User: The target is 6-carboxy-5,6,7,8-tetrahydropterin synthase from an Acidobacteriota bacterium.

Target sequence: MPPEFRVRVEARFEAAHFLREYRGISEPLHGHSYKVEAELAARGGGVDGDAIAVDFVSAKRKLELLAKRLDYGCINDVAPFTEINPSAENIAEWFARELQQAVDDENAVVTAVTVWEGPVNSVTYTP

Starting nanobody: QVQLQESGGGLEQAGDSLRLSCAASGLTLRVIAAGWFRQAPGKEREFVAYIRVDNDKTYYTNSVKGRFTISRDNAKNTVYLQMNSLKPEDTAVYYCARKVLLDDDDPYDTTRYWGQGTQVTVSS

Co-folded model of the target and the binder:
């Protein structure tokens, strides 16, 4: 079996959100400092001919571009969050799906995404 | 040279008010947002408030909403943070930031400039 290497990249952004009808009540709009961490692996494991599992410079740039779509805005205004609540869970899943699409041609698989709301609270989504 | 300079920090008592100012000089790139952040010792820098230039909408972290107000004076290239009903938990170094656009053809090609910080200390 080839060894499994997991490449981790992160990005930060600040955004506001609110959860619609959370526990029967829509909460007021509020902001968080977010961190998103993504883990990626090469399809089939191991490394390529240059001893690299995933190009973390490319992956980090793509993650940062996704984060900038939410940064300094209101997440509820960005599809699909116009329709679904921008909970940390749904945000993590959104990052995982969008990043996978961005790296599909790079022989990489997104294996986890963790979204932090502030310094201590986080959610991890594993596709 | 871009330079952001915070002022107005100091030692206050709980319940007091304080106004922070952040003047920018040398900034020729298009500013798309401005904000205030804070960092207590041993903790990560956290978002406090920001204002968008395109629509003047304001956003606050939950712990300061209703107590703090961000505003700006475009003529003076200055951003303010009015801090009312101060609590000991507000003790931190406060930094201002400007989010600027690096390339007019790519709305996500942005960066941030940071100030040097100003200390706010709130005692009970």
């Amino acid at each position: 079996m080839p060894p499994e290497f997991r490449v981790r990249v992160e990005a930060r952004f600040e955004a506001a959100h609110f959860l619609r009808e959370y526990r029967g009540i829509s909460e007021p709009l509020h902001g968080h400092s977010y961190k998103v961490e993504a883990e990626l692996a090469a399809r089939g494991g191991g490394v390529d001919g240059d001893a690299i599992a995933v190009d973390f410079v490319s992956a980090k740039r793509k993650l940062e571009l996704l984060a900038k779509r939410l940064d300094y805005g209101c997440i509820n205004d960005v599809a699909p969050f116009t329709e679904i609540n921008p909970s940390a869970e749904n945000i993590a899943e959104w990052f995982a799906r969008e990043l996978q699409q961005a790296v599909d041609d790079e022989n990489a698989v997104v294996t986890a995404v963790t979204v932090w709301e502030g310094p201590v609270n986080s959610v991890t989504y594993t596709p | 040279q871009v330079q952001l300079q915070e002022s107005g920090g100091g030692l206050e008592q709980a319940g007091d008010s304080l106004r922070l100012s952040c003047a920018a000089s040398g900034l020729t790139l298009r500013v798309i947002a401005a904000g205030w952040f804070r960092q207590a010792p041993g903790k990560e820098r956290e978002f406090v408030a920001y204002i968008r230039v395109d629509n003047d909408k304001t956003y606050y972290t939950n712990s300061v909403k209703g107590r703090f107000t961000i505003s700006r004076d475009n003529a003076k290239n200055t951003v303010y943070l009015q801090m009312n009903s101060l609590k000991p938990e507000d003790t931190a170094v406060y930094y201002c930031a400007r989010k600027v656009l690096l390339d007019d053809d790519d709305p996500y090609d942005t960066t941030r400039y940071w100030g040097q910080g100003t200390q706010v200390t709130v005692s009970s």

All structures and binding outcomes here are computer predictions, not measurements.

Is Y50F, numbered sequentially along the chain, likely to make the binder stickier toward the target?

Model: Yes, it is predicted to be stickier. Binder Y50, in CDR2, lies against target A15 and Y72 and hydrogen-bonds to the backbone of target A16 and G73. Phenylalanine gives up those bonds but keeps the ring contacts and also rests against G73, which suggests that the ring matters more than the hydroxyl. Y50F enters the working design.

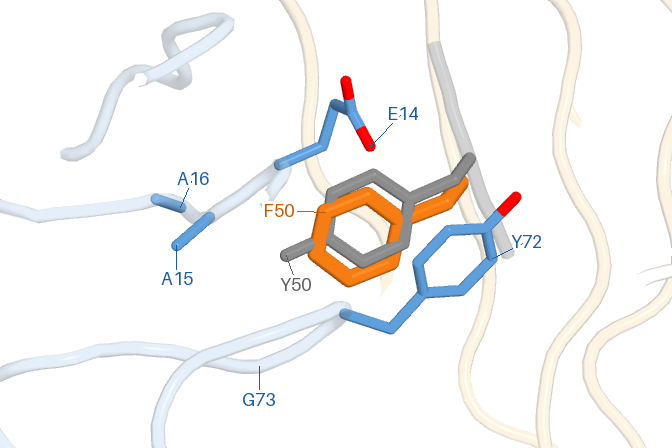
Y50F is shown with the old side chain gray, the new one orange, and target E14, A15, A16, Y72 and G73 blue. Only one of the repeated predictions is pictured each time, with dashes for its possible hydrogen bonds; the discussion ignores those that don't recur across predictions.

User: Is the Y108E variant a weaker or stronger partner for the target?

Model: Weaker than the working design, the prediction says. Either side chain at this CDR3 position touches target R69, and glutamate gains no salt bridge despite its complementary charge. Losing the broad aromatic surface may be the cost, though the contacts do not settle it. Y108 stays.

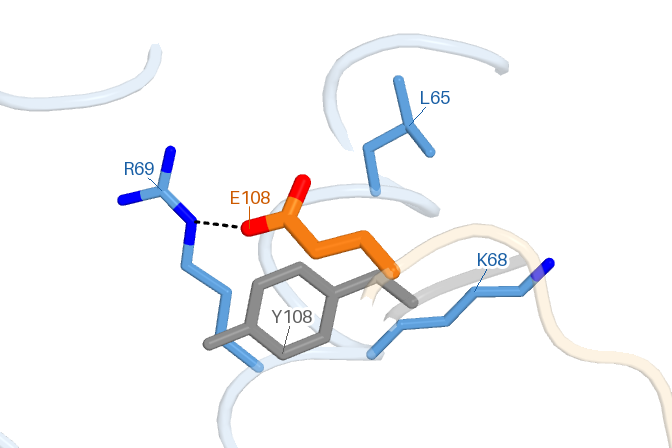
Y108E is shown with target L65, K68 and R69.

User: Predict the outcome of R52L on complex formation.

Model: Complex formation is predicted to be disfavoured. Binder R52, in CDR2, hydrogen-bonds to the backbone of target Y72. Leucine has no side-chain donor and only grazes that residue, so the missing bond is a plausible cause.

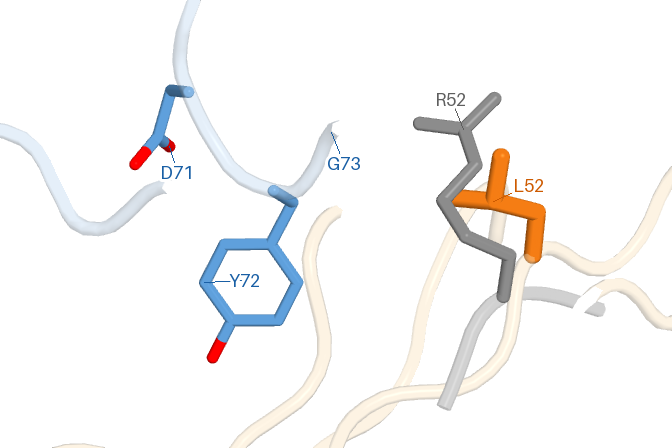
R52L is shown with target D71, Y72 and G73.

User: Is R52Y likely to make the binder stickier?

Model: No, it is expected to be less sticky. Where arginine reaches the backbone of target Y72, the tyrosine variant has no reliable placement to read contacts from. A rigid ring may be a poor substitute for a flexible polar chain. R52 stays.

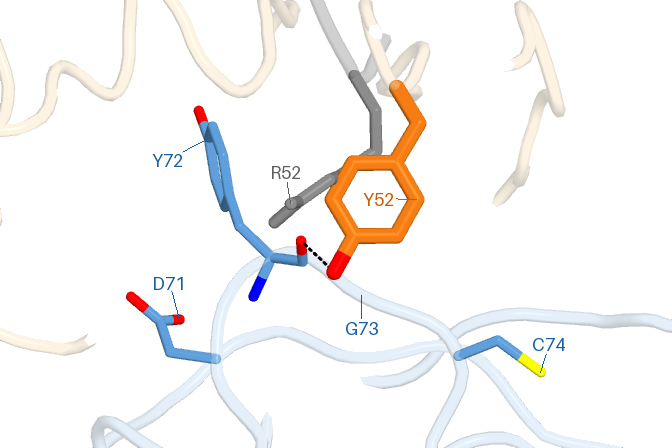
R52Y is shown with target D71, Y72, G73 and C74.

User: Does F50L make a weaker or stronger partner?

Model: A much weaker one, as modelled. Binder F50 sits against target A15, Y72 and G73, and with leucine the binding arrangement becomes uncertain. Leucine is also hydrophobic, so this spot probably needs the size or flat face of a ring.

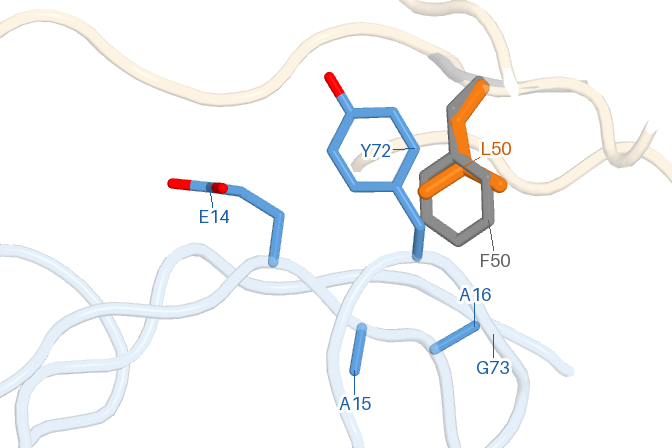
F50L is shown with target E14, A15, A16, Y72 and G73.

User: What does F50A do to complex formation?

Model: It is predicted to be strongly disfavoured. Alanine removes the ring that meets target A15, Y72 and G73, and no dependable complex emerges. This fits the same reading, since only the aromatic residues tried here hold up. The working design keeps F50.

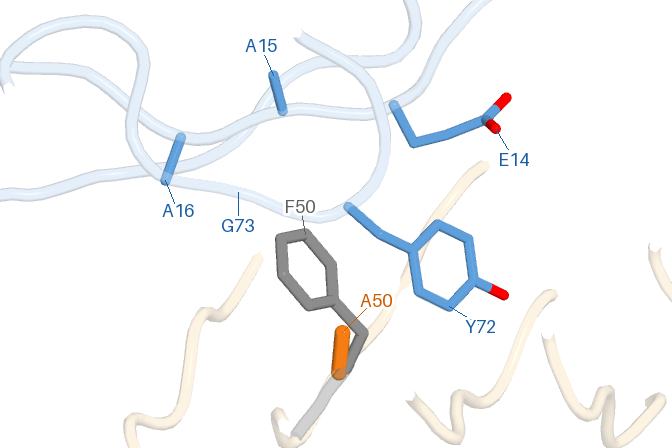
F50A is laid onto the earlier design's pose, with target E14, A15, A16, Y72 and G73.

User: Is R112Q likely to make the binder stickier?

Model: Yes, far stickier by prediction. Binder R112, in CDR3, forms salt bridges with target E14 and D71 and leans on target Y72. Glutamine instead hydrogen-bonds to E14 and Y72 and nestles against both.

The binder also shifts. Its framework F47 moves from target E14 and H32 to A16 and H30, its R52 settles against target Y72, and its E44 loses a salt bridge with target R12. The shorter, neutral amide may allow a fit that is worth more than the lost charge pairs. R112Q joins Y50F in the working design.

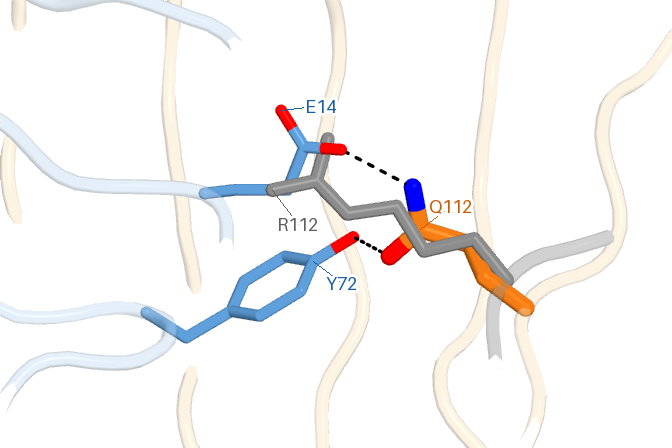
R112Q is shown with target E14 and Y72, the old binder laid onto the new pose.

User: Is the K99Y variant a weaker or stronger partner?

Model: Far weaker, according to the prediction. Binder K99, in CDR3, pairs its charge with target D71 and lies along target Y72. The tyrosine variant cannot be placed with confidence, and the lost charge, the added bulk or both could be responsible. K99 stays.

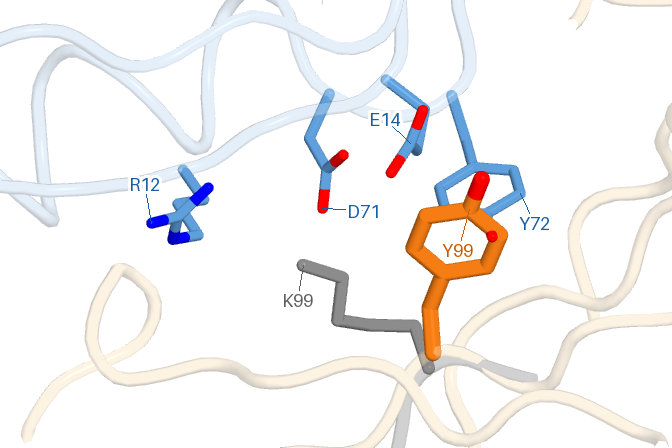
K99Y is laid onto the earlier design's pose, with target R12, E14, D71 and Y72.

User: Predict the effect of D106Q on complex formation.

Model: Complex formation is predicted to be favoured. Binder D106, in CDR3, only brushes target R61, and glutamine makes no lasting contact with the target. Its neighbour P107, however, gains a contact with L65 on a target helix. The benefit therefore looks indirect, perhaps because removing the charge lets the loop settle differently. The working design now carries Y50F+D106Q+R112Q.

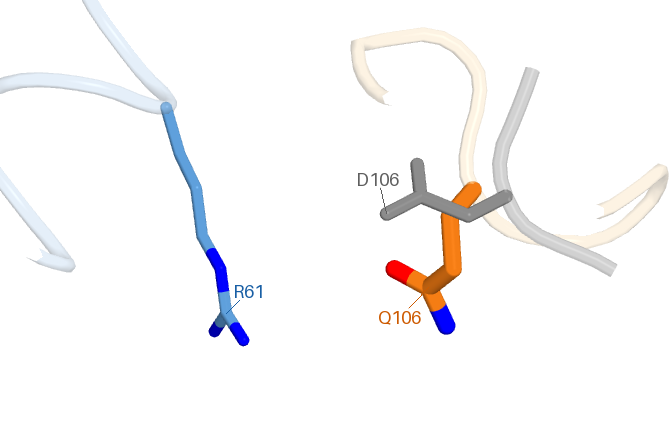
D106Q is shown with target R61.

User: Would R52Q make the binder stickier?

Model: No, predicted binding is about unchanged. In the current working design, binder R52 hydrogen-bonds to the backbone of target D71 and rests on target Y72. Glutamine bonds to the backbone of Y72 instead. Alongside the leucine and tyrosine trials on an earlier design, this suggests that a flexible hydrogen-bond donor is enough and the charge is optional. The mutation is not carried forward.

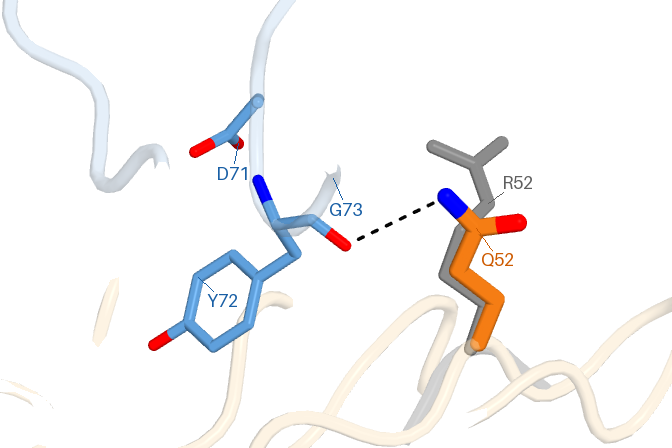
R52Q is shown with target D71, Y72 and G73.

User: Is the A34F variant a weaker or stronger partner?

Model: Apparently neither, as computed. At this CDR1 position, alanine and phenylalanine both make only glancing contact with target Y72. The larger side chain seems to be accommodated without adding useful interface, and A34 stays.

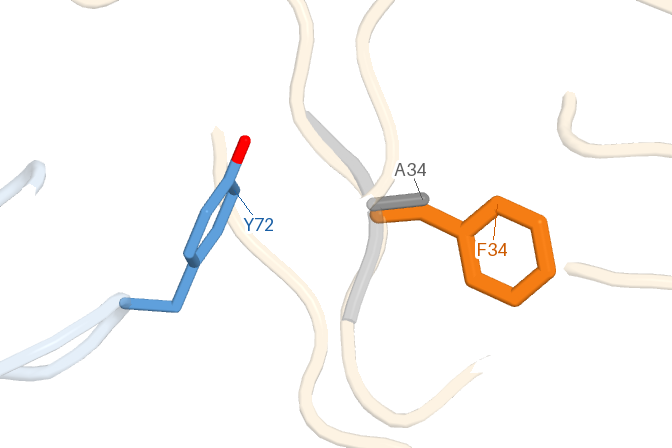
A34F is shown with target Y72.

User: How does A97Y affect complex formation?

Model: It is predicted to be strongly disfavoured. Binder A97, at the base of CDR3, is just within reach of target Y72, and the tyrosine variant finds no convincing position on the target. So slight a contact does not explain the loss, but a large ring might crowd the interface or disturb the binder's own fold. A97 stays.

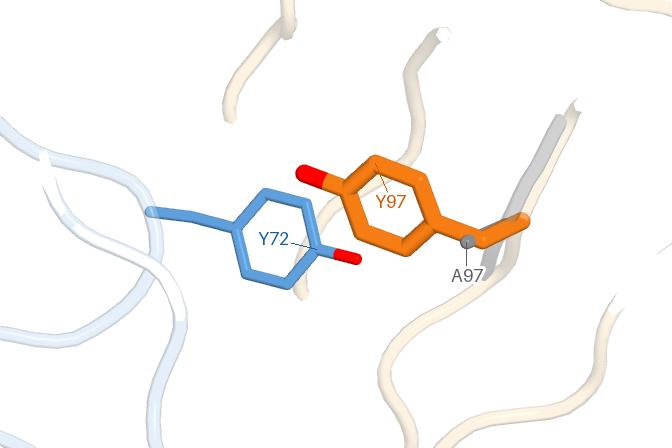
A97Y is laid onto the earlier design's pose, with target Y72.

User: Is G35M likely to make the binder stickier?

Model: No, it is expected to be much less sticky. Binder G35, in CDR1, scarcely meets target Y72, and methionine leaves the complex poorly defined. Glycine may be valuable for the room it leaves around that target ring, or for the backbone shape it permits. G35 stays.

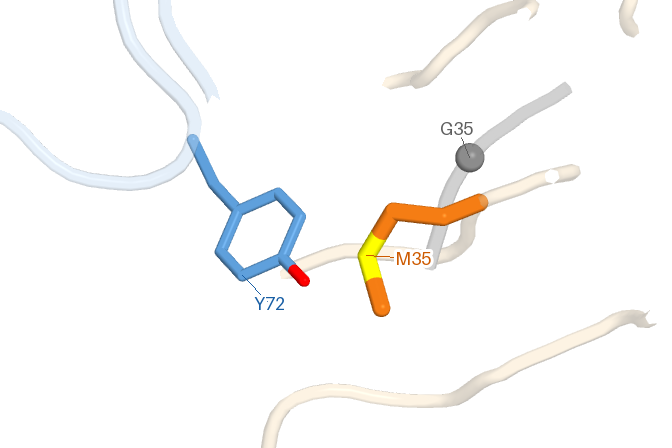
G35M is shown with target Y72.

User: Does K99I give a weaker or stronger partner?

Model: A far weaker one, by prediction. Isoleucine keeps the contact with target Y72 but loses the salt bridge to target D71. The binder shifts, and its F47 leaves target A16 and H30 while its E44 leaves target P119. New contacts, including binder F47 with target S33 and binder F50 with target G73, apparently do not compensate. Both mutations tried here remove the positive charge, pointing to the salt bridge as an anchor. K99 stays.

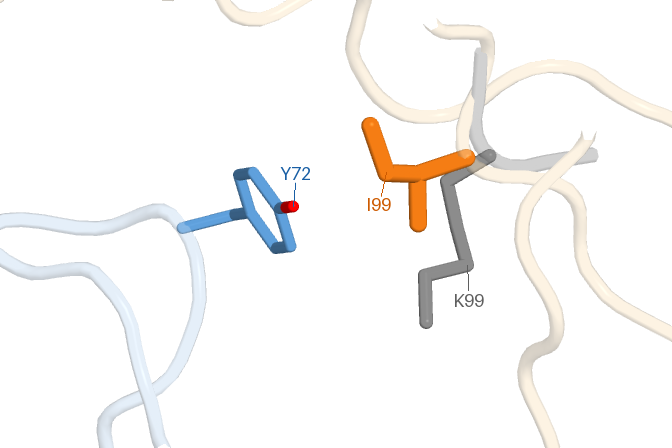
K99I is shown with target Y72, the old binder laid onto the new pose.

User: Predict the outcome of Q112Y on complex formation.

Model: Complex formation is predicted to be heavily disfavoured. Binder Q112 fits against target E14 and Y72 and hydrogen-bonds to both, whereas the tyrosine variant yields no trustworthy arrangement. Its ring is probably too bulky and rigid to reproduce the amide's geometry, and Q112 stays.

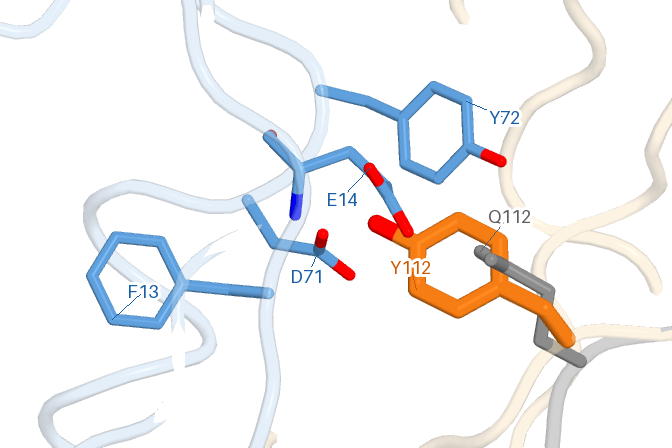
Q112Y is laid onto the earlier design's pose, with target F13, E14, D71 and Y72.

User: Is Q112R likely to make the binder stickier?

Model: No, it is predicted to be far less sticky. Restoring arginine keeps a contact with target Y72 and brings back the salt bridge to target D71, but glutamine's hydrogen bonds go. The binder shifts, with its F50 losing target E14 and A15 and its F47 losing target H30. Meanwhile F50 gains target G73, and binder Y59 gains target A16 and L29. This supports the idea that a compact amide seats the binder better than a larger side chain. The working design keeps Q112.

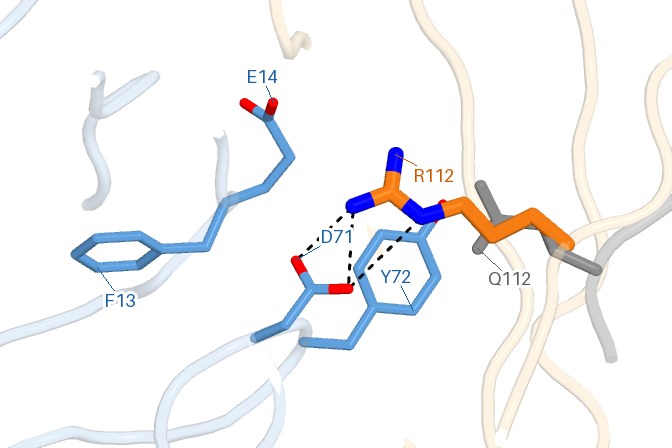
Q112R is shown with target F13, E14, D71 and Y72, the old binder laid onto the new pose.

User: Which design comes out best overall?

Model: Y50F+D106Q+R112Q, which has a confidently modelled interface and is predicted to bind far better than the starting nanobody.

Final sequence: QVQLQESGGGLEQAGDSLRLSCAASGLTLRVIAAGWFRQAPGKEREFVAFIRVDNDKTYYTNSVKGRFTISRDNAKNTVYLQMNSLKPEDTAVYYCARKVLLDDDQPYDTTQYWGQGTQVTVSS

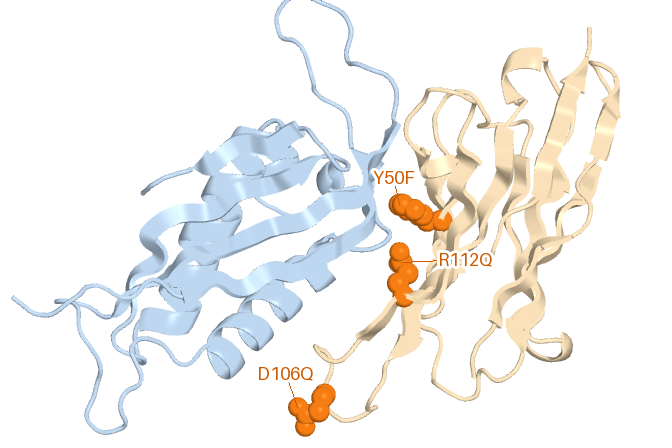
The whole final complex is shown with the target pale blue, the binder pale orange, and the side chains that differ from the start as orange spheres.

User: What does this target want from a binder?

Model: The predictions favour a binder that surrounds target Y72 and engages nearby E14 and D71. On the binder, that means an aromatic ring at 50, preferably phenylalanine, a lysine at 99 to pair with target D71, and a glutamine at 112 to hydrogen-bond with target E14 and Y72. Position 52 suits a flexible donor, arginine or glutamine, that can reach the target backbone.

Toward the target helix bearing R61 and L65, they favour tyrosine over glutamate at binder 108 and glutamine over aspartate at 106. Binder A33, F37, E44, F47, Y59 and N62 also line the modelled interface, though no trial tests their preferences.

The predictions argue against leucine or alanine at binder 50, leucine or tyrosine at 52, losing the lysine at 99, and arginine or tyrosine at 112. They also favour keeping binder G35 and A97 small. Both make little contact with the target, yet bulk at either sharply reduces predicted binding, while at 34 it is tolerated without benefit.